# Designing a minibinder against a phosphotyrosine protein phosphatase I domain protein

The target is a phosphotyrosine protein phosphatase I domain-containing protein from Caulobacteraceae.

Target sequence: MRQVLKSSSMGGHRSGLSRRSALVFGLLLLPGVASAGDSTSVSASANPRACAPYRVLFVCPAGTVKSAIAREVLRRKAPAWQVPIEVRSRGLKIEDHLYPELAERLHADGIEPTSEPARTFALADAAWADIVIAFDEAAAAPGLSEARAWRTPSWVTDYDRAKADLDQRLGELLNELAESSCRSTSSIPR

Starting binder: QSLLSGFSEEQLRELQDRISREIIRRLRQNPEADSDEFEIRVFREVLRQFAQEHGQQQPDVDDEAELRREFYYYLIGLTKGSAEAFVRAMNRHQ

Co-folded model of the target and the binder:
């Protein structure tokens, strides 16, 4: 999503850019906040352990395999560590194709990477995240120079190794987050 | 007239990274600021500073038509996830 490029006179298929324009409507909601009348009585405000979720961003080249799988597996694992998280997955150049055989193996393991549509990485996603993890060549992309770089096995050609490797990396990540203080700001840990 | 003429390919890669990091830094402080006009503003400001730091003639960053055109080449690089795509677009433009 280039969000970006929906100024749309970009000629041709780069049309994902208008998402930034759609975000303008979202921004109108944010600045206006007058709609926040006192409709909310927040019981959690008295709970000293009510921390904001850690924001984790996964980015891979196509946005449909490694980052989407990592999103789903992290969401499934996090409750056991009692770590509140929010997760996004993105691709640099969306390839709207998940090999059917891979999809079947993932489904048998309870993993649904297509539970959300694939979305193009935007710089606002990196700004949103507390932790950015870039798979393979995505780590070299503009805007991801400070991401954690993960080179991982192929899910297509080495499924069992890819799954074991991801389980290990996400467990280590969750151990790290469980030992940290509450999410402090939007800054990305390094 | 290209605002980026005179920069080497290595300098263009560095420029693209610096613009992207500055946009991210500002959005962390003010997420509501994100818009095309905001990003174009950052592109202009970083380009001015970058040219000065590298001993280049100050580009005419008030040339709105050229600024927006070259901003689109920067966006192409982001879209393709490749600094090389930005460099190639700029070389072809020049």
């Amino acid at each position: 999503m280039r969000q970006v490029l929906k100024s749309s006179s970009m000629g041709g298929h780069r049309s994902g850019l208008s998402r930034r324009s759609a975000l303008v409507f979202g921004l109108l909601l944010l600045p206006g906040v007058a709609s926040a009348g006192d409709s909310t009585s927040v019981s959690a405000s008295a709970n000293p352990r009510a921390c904001a979720p850690y924001r984790v961003l996964f980015v891979c080249p196509a946005g449909t395999v490694k980052s989407a799988i990592a999103r789903e597996v992290l969401r499934r694992k996090a409750p056991a560590w009692q770590v509140p998280i929010e997760v996004r997955s993105r691709g640099l150049k969306i390839e709207d194709h998940l090999y059917p055989e891979l999809a079947e193996r993932l489904h048998a393991d309870g993993i649904e990477p297509t539970s959300e549509p694939a979305r193009t990485f935007a710089l606002a996603d990196a700004a949103w995240a507390d932790i950015v993890i870039a798979f393979d060549e995505a780590a070299a992309a503009p805007g991801l120079s400070e991401a954690r770089a993960w080179r991982t096995p192929s899910w297509v050609t080495d499924y069992d190794r890819a799954k074991a490797d991801l389980d290990q990396r996400l467990g280590e990540l969750l151990n790290e987050l469980a030992e940290s203080s509450c999410r402090s700001t939007s800054s990305i840990p390094r | 007239q290209s605002l980026l003429s005179g920069f080497s390919e290595e300098q263009l890669r560095e420029l693209q990274d610096r613009i992207s990091r500055e946009i991210i830094r500002r959005l962390r402080q003010n997420p509501e600021a994100d818009s095309d006009e905001f990003e174009i503003r950052v592109f202009r400001e970083v380009l001015r500073q970058f040219a000065q730091e590298h001993g280049q003639q100050q580009p005419d960053v008030d040339d709105e038509a050229e600024l927006r055109r070259e901003f689109y080449y920067y966006l192409i690089g982001l879209t393709k996830g490749s600094a090389e795509a930005f460099v190639r677009a700029m070389n072809r433009h020049q």

All structures and effects described here are computed predictions, and none has been measured in the laboratory.

## Helix 1 and the target's A126–E146 stretch

The first candidate carries D17S in binder helix 1, where D17 hydrogen-bonds to the target's S145. Predicted binding is essentially unchanged, so the starting design remains the current lead. S17 makes no lasting contact, and the binder's L75 leaves the target's L5 as the pose shifts. The hydrogen bond seems dispensable in this setting.

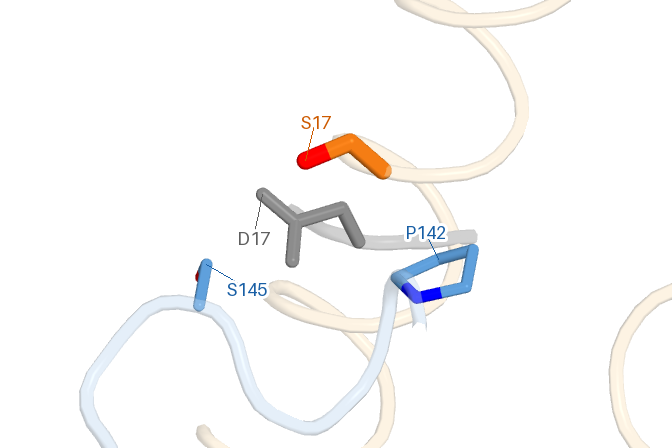
D17S beside target P142 and S145, with the old side chain gray, the new one orange and target residues blue. These views use one predicted model apiece and draw its polar contacts as dashes; the text goes by what most predictions agree on, which may be fewer bonds.

Further along helix 1, R28K replaces an arginine resting against the target's A127. This mutation is predicted to strengthen binding, and the candidate becomes the current lead. K28 keeps that packing and hydrogen-bonds to the target backbone at A126 and A129. In the shifted pose, binder R21 also reaches the target's G143, S145 and E146, although binder L75 loses target L5. Lysine's compact charged tip probably suits the backbone carbonyls here, and the R21 contacts may add to the gain.

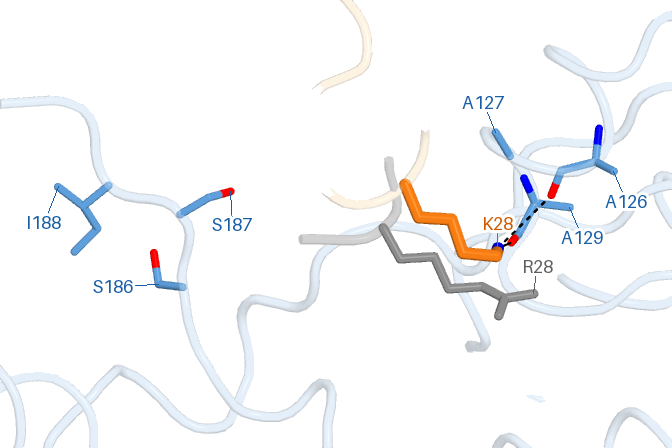
R28K with target A126, A127, A129 and S186–I188.

The next candidate applies D17S to this lead, in which D17 hydrogen-bonds to both the target's S145 and its G143 backbone. The model predicts weaker binding, and the mutation is dropped. Serine holds neither partner, and binder R21 loses its target contacts too. The aspartate may matter more now because it supports a wider polar network.

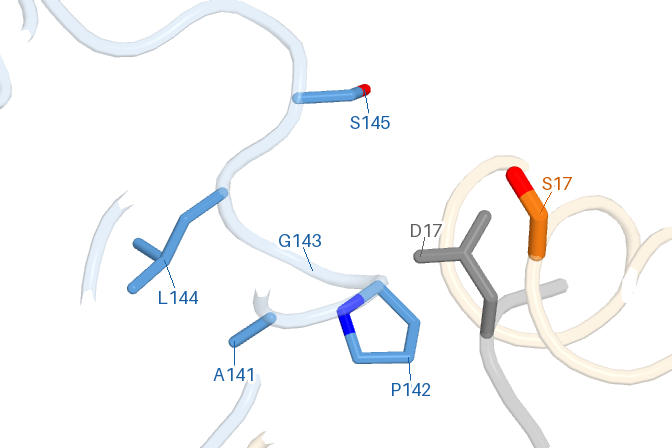
D17S alongside target A141–S145.

D17I puts a hydrophobic side chain in place of that same hydrogen-bonding aspartate. Predicted binding stays level, and the lead keeps D17. I17 packs against the target's P142, while the binder loses its contacts from S20 to P142, R21 to G143 and K28 to the A126 backbone. The new nonpolar contact may roughly offset these losses.

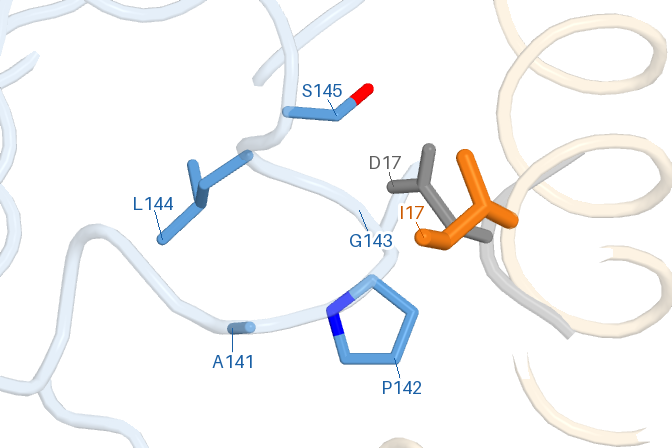
D17I alongside target A141–S145.

## The hydrophobic patch and its margins

In binder helix 3, L78M changes a leucine lying against the target's L123 and P142. It makes no appreciable difference to predicted binding and is not kept. M78 touches the same residues, though binder S20 slips off P142. Methionine can apparently supply similar hydrophobic surface in this pose.

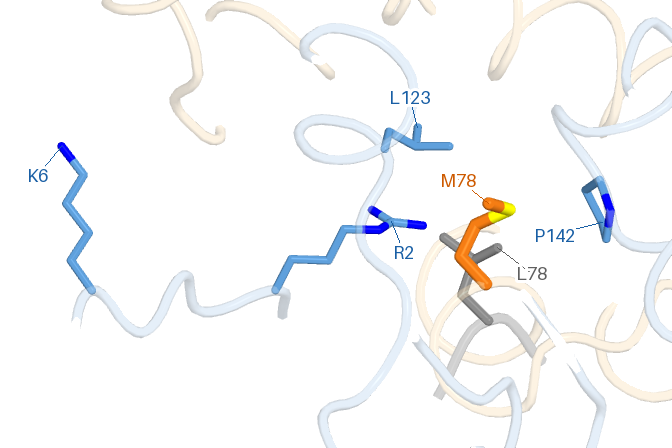
L78M with target R2, K6, L123 and P142.

R13Y alters a helix 1 arginine with no consistent target contact. Binding is predicted to strengthen, making this candidate the current lead. Y13 has no consistent partner either, and the shifted pose loses the contacts of binder D17 and R21 with target G143, and of binder S20 with target P142. These changes do not explain the gain.

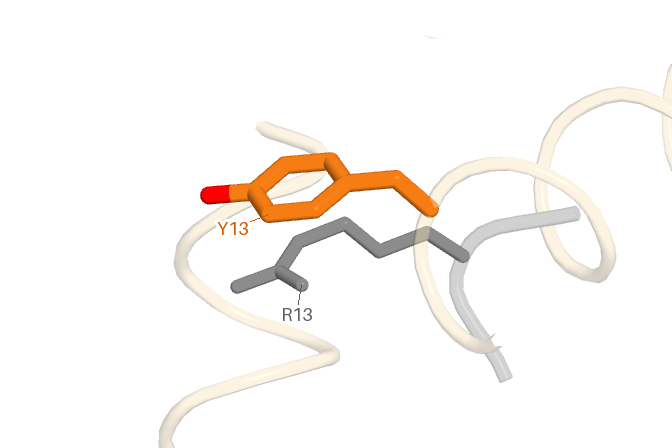
R13Y, with no target residue near enough to be drawn.

Back in helix 3, T79V replaces a threonine that only grazes the target's L92. This candidate is predicted to bind more weakly and is set aside. V79 brushes the target's S15 and L92. The binder regains its contacts from D17, S20 and R21 to the target's P142–G143 loop, but its L27 leaves the target's A124. Valine is about threonine's size, so the missing hydroxyl or the lost L27 packing may be responsible.

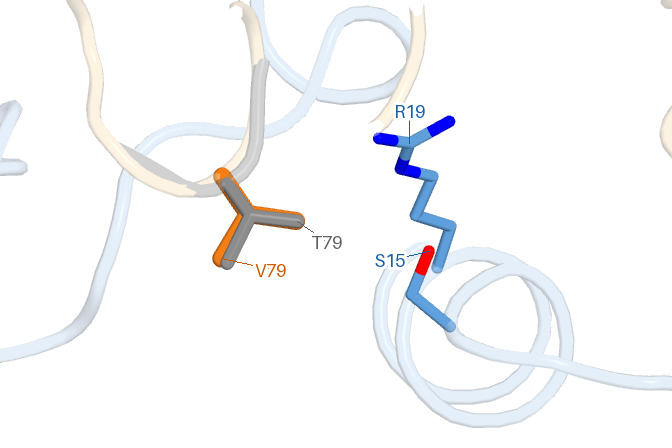
T79V with target S15 and R19, the old binder overlaid on the new pose.

I24M changes the helix 1 isoleucine nestled among the target's L123, A126, A127 and G143. The mutation is predicted to weaken binding sharply and is discarded. The model cannot place this binder reliably, so no new contacts can be assigned. Compact, branched isoleucine probably fits this surface in a way that longer, more flexible methionine cannot.

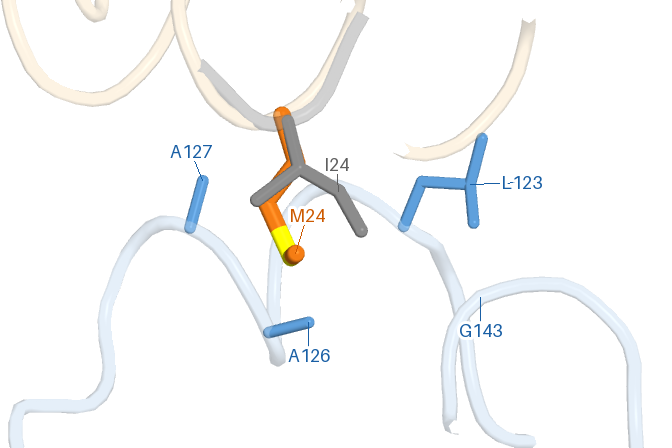
I24M with target L123, A126, A127 and G143, the variant overlaid on the earlier design's pose.

In binder helix 4, A83V enlarges an alanine in light contact with the target's P142. Predicted binding weakens, so alanine stays. V83 finds no stable partner, even though the shifted pose lets binder Y13, D17 and S20 reach the target's A140, G143 and P142, respectively. The added bulk may disturb how the helix sits, but the contacts leave the cause unclear.

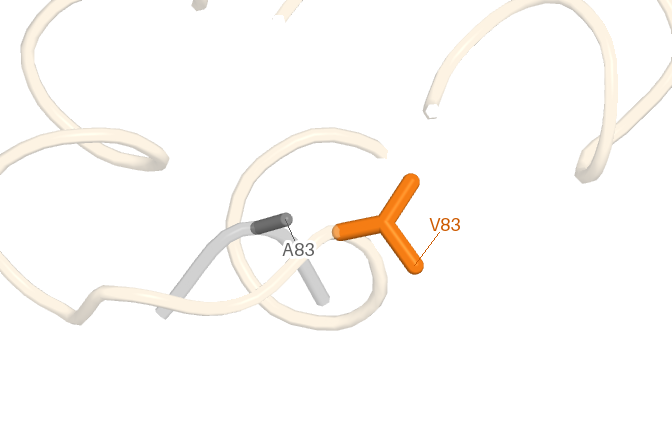
A83V, with the old binder overlaid on the new pose and no target residue near enough to be drawn.

Y73M replaces a helix 3 tyrosine that does not regularly touch the target. The prediction is for stronger binding, and the current lead now carries R13Y, R28K and Y73M. The pose shifts, but M73 also stays out of regular contact. Any benefit is presumably indirect, perhaps through packing within the binder.

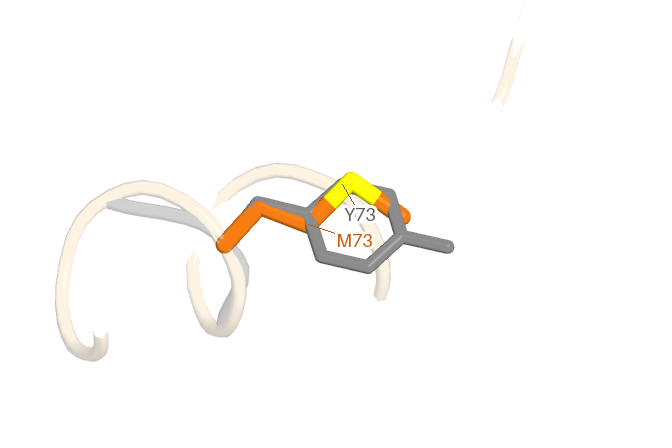
Y73M, with the old binder overlaid on the new pose and no target residue near enough to be drawn.

## The polar rim and neighboring positions

D34M falls in a binder loop, where the aspartate skims the target's L5, K6 and A124. Predicted binding becomes much weaker, and the candidate is dropped. The binder adopts a different pose, with M34 against the target's L28. Aspartate may shape the loop or complement the nearby lysine, whereas an exposed methionine may favor a competing hydrophobic site.

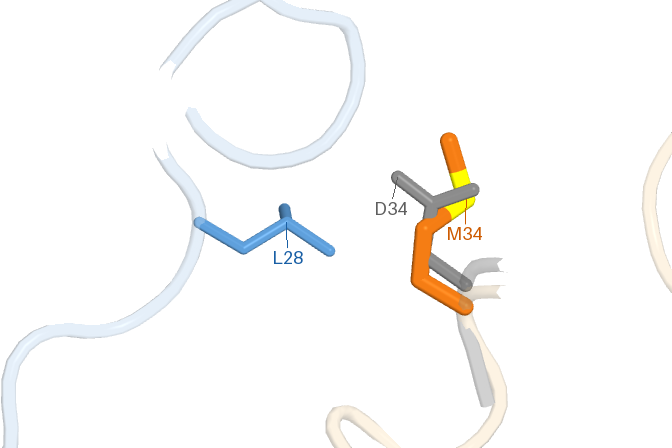
D34M with target L28, the old binder overlaid on the new pose.

D17V returns to the helix 1 aspartate, which in this lead hydrogen-bonds to the target's S145. It is predicted to weaken binding and is not carried forward. V17 packs on the target's P142 and S145, and binder Y13 reaches target A140 and P142. Meanwhile, binder I24 loses target G143 and binder L78 loses target L123. Since isoleucine is tolerated in an earlier lead, the cost may come from this disturbed packing rather than from hydrophobicity itself.

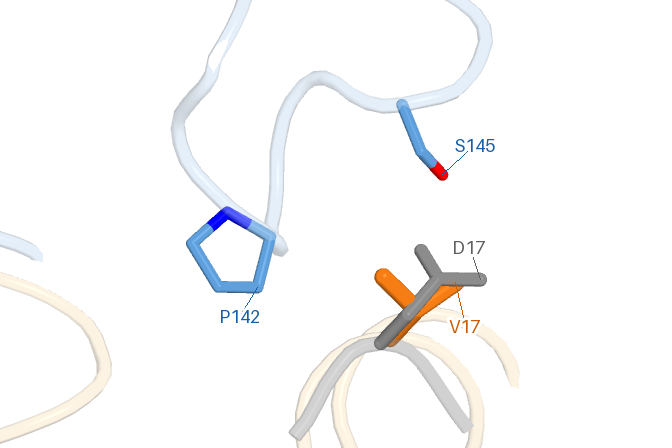
D17V with target P142 and S145, the old binder overlaid on the new pose.

With T79P, proline replaces the helix 3 threonine at the fringe of the target's L92. A large loss of binding is predicted, and T79 is retained. The binder docks differently, with no persistent contact from P79. Like valine, proline lacks the hydroxyl, and it also lacks a backbone NH, which may distort the helix next to binder L78.

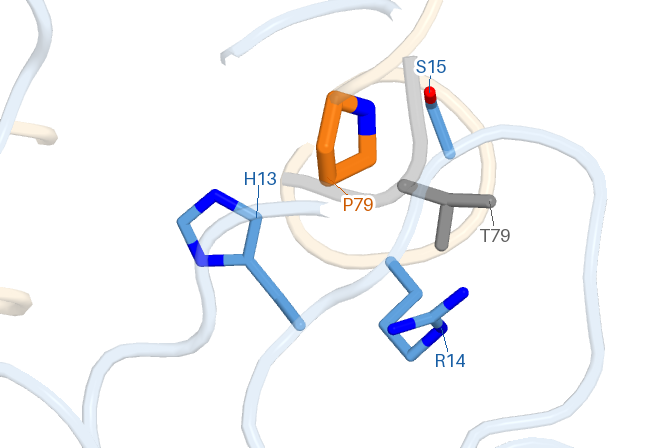
T79P with target H13, R14 and S15, the old binder overlaid on the new pose.

In binder helix 2, D36E lengthens an aspartate that packs on the target's R2 and forms salt bridges with R2 and K6. Predicted binding holds steady, leaving the lead as it is. E36 keeps the charge but has no fixed partner. Exposed salt bridges compete with water, which may be why losing them costs so little.

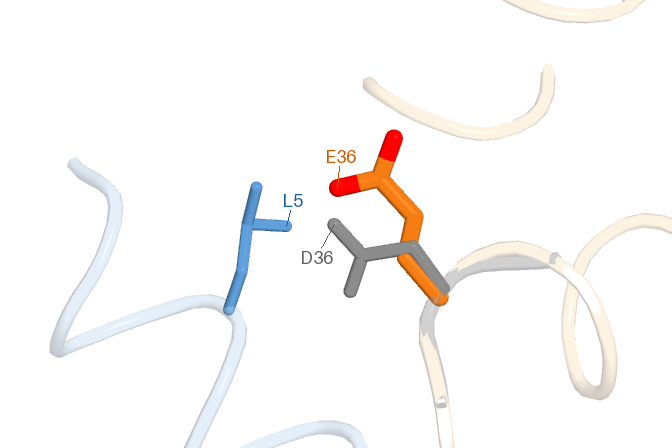
D36E with target L5, the old binder overlaid on the new pose.

R21Q removes the charge from a helix 1 arginine that forms a salt bridge with the target's E146. The candidate is predicted to bind about as well as the current lead, which keeps R21. Q21 hydrogen-bonds to the target's S145 and packs on E146, so a neutral polar contact appears able to replace the charged one.

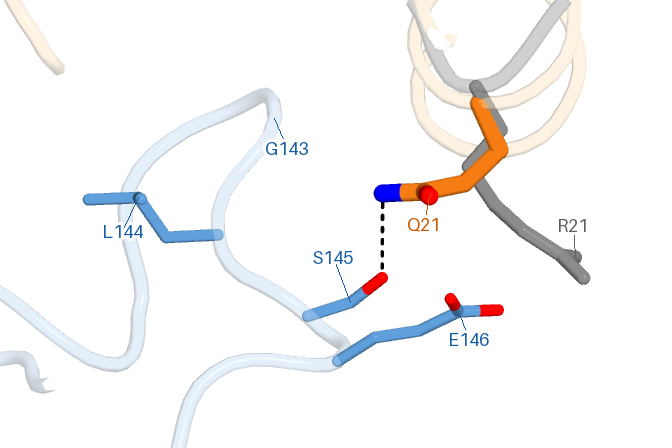
R21Q alongside target G143–E146.

L78M is now made in the lead containing Y13 and M73, where L78 still lies against the target's L123 and P142. Here it is predicted to weaken binding greatly, and leucine stays. M78 no longer holds either residue, while the binder shifts to bring Y13 onto target P142 and D17 to the target's G143 backbone. Methionine is tolerated earlier, when it preserves the packing, so its effect seems to depend on the surrounding sequence and pose.

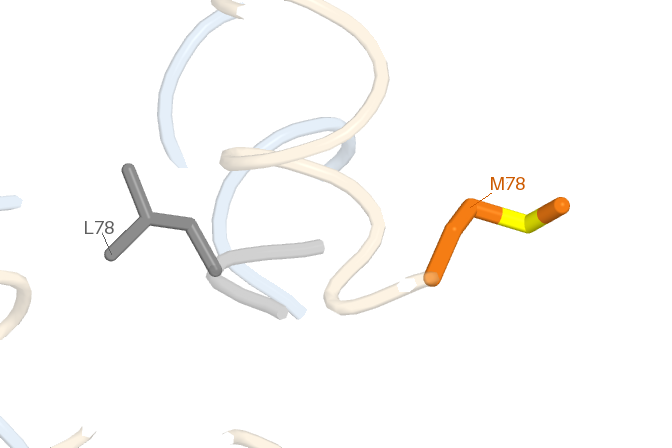
L78M, with the old binder overlaid on the new pose and no target residue near enough to be drawn.

## The interface as a whole

The best design combines R13Y, R28K and Y73M. It has a confidently modelled interface and is predicted to bind far more strongly than the starting binder.

Final binder: QSLLSGFSEEQLYELQDRISREIIRRLKQNPEADSDEFEIRVFREVLRQFAQEHGQQQPDVDDEAELRREFYMYLIGLTKGSAEAFVRAMNRHQ

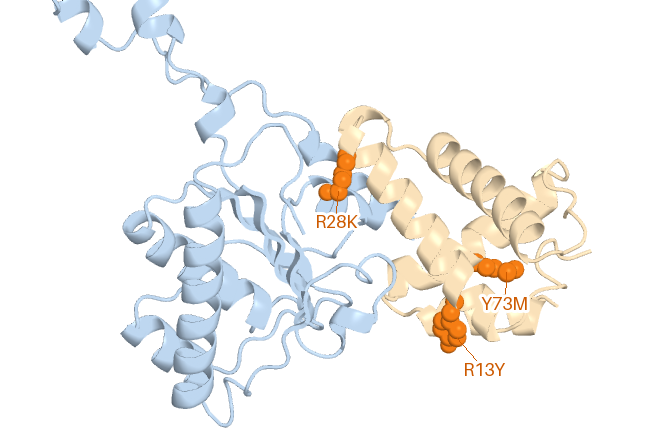
The final complex, with the target pale blue, the binder pale orange and side chains that differ from the start shown as orange spheres.

The predictions favor close hydrophobic packing around the target's L123, A124, A126, A127 and P142. Binder I23, I24, L27 and L78 supply it, with Q16, S20 and A83 alongside, while Y72 and L75 cover the target's R2 and L5. Isoleucine is preferred to methionine at binder position 24, and leucine is the safer choice at 78.

At the edge, the predictions favor lysine at binder position 28, which in the final model hydrogen-bonds to the target backbone at A127 and A129. Aspartate at 17, facing the target's S145, is matched in some settings but never bettered. The salt bridges look more negotiable, since binder position 21 accepts glutamine and 36 accepts glutamate.

Positions with little or no target contact also count. The predictions favor Y13 and M73 in the binder, and they argue against methionine at 34, valine or proline at 79, and valine at 83. Because a mutation can be neutral in one lead and costly in another, each is best judged in the sequence that will carry it.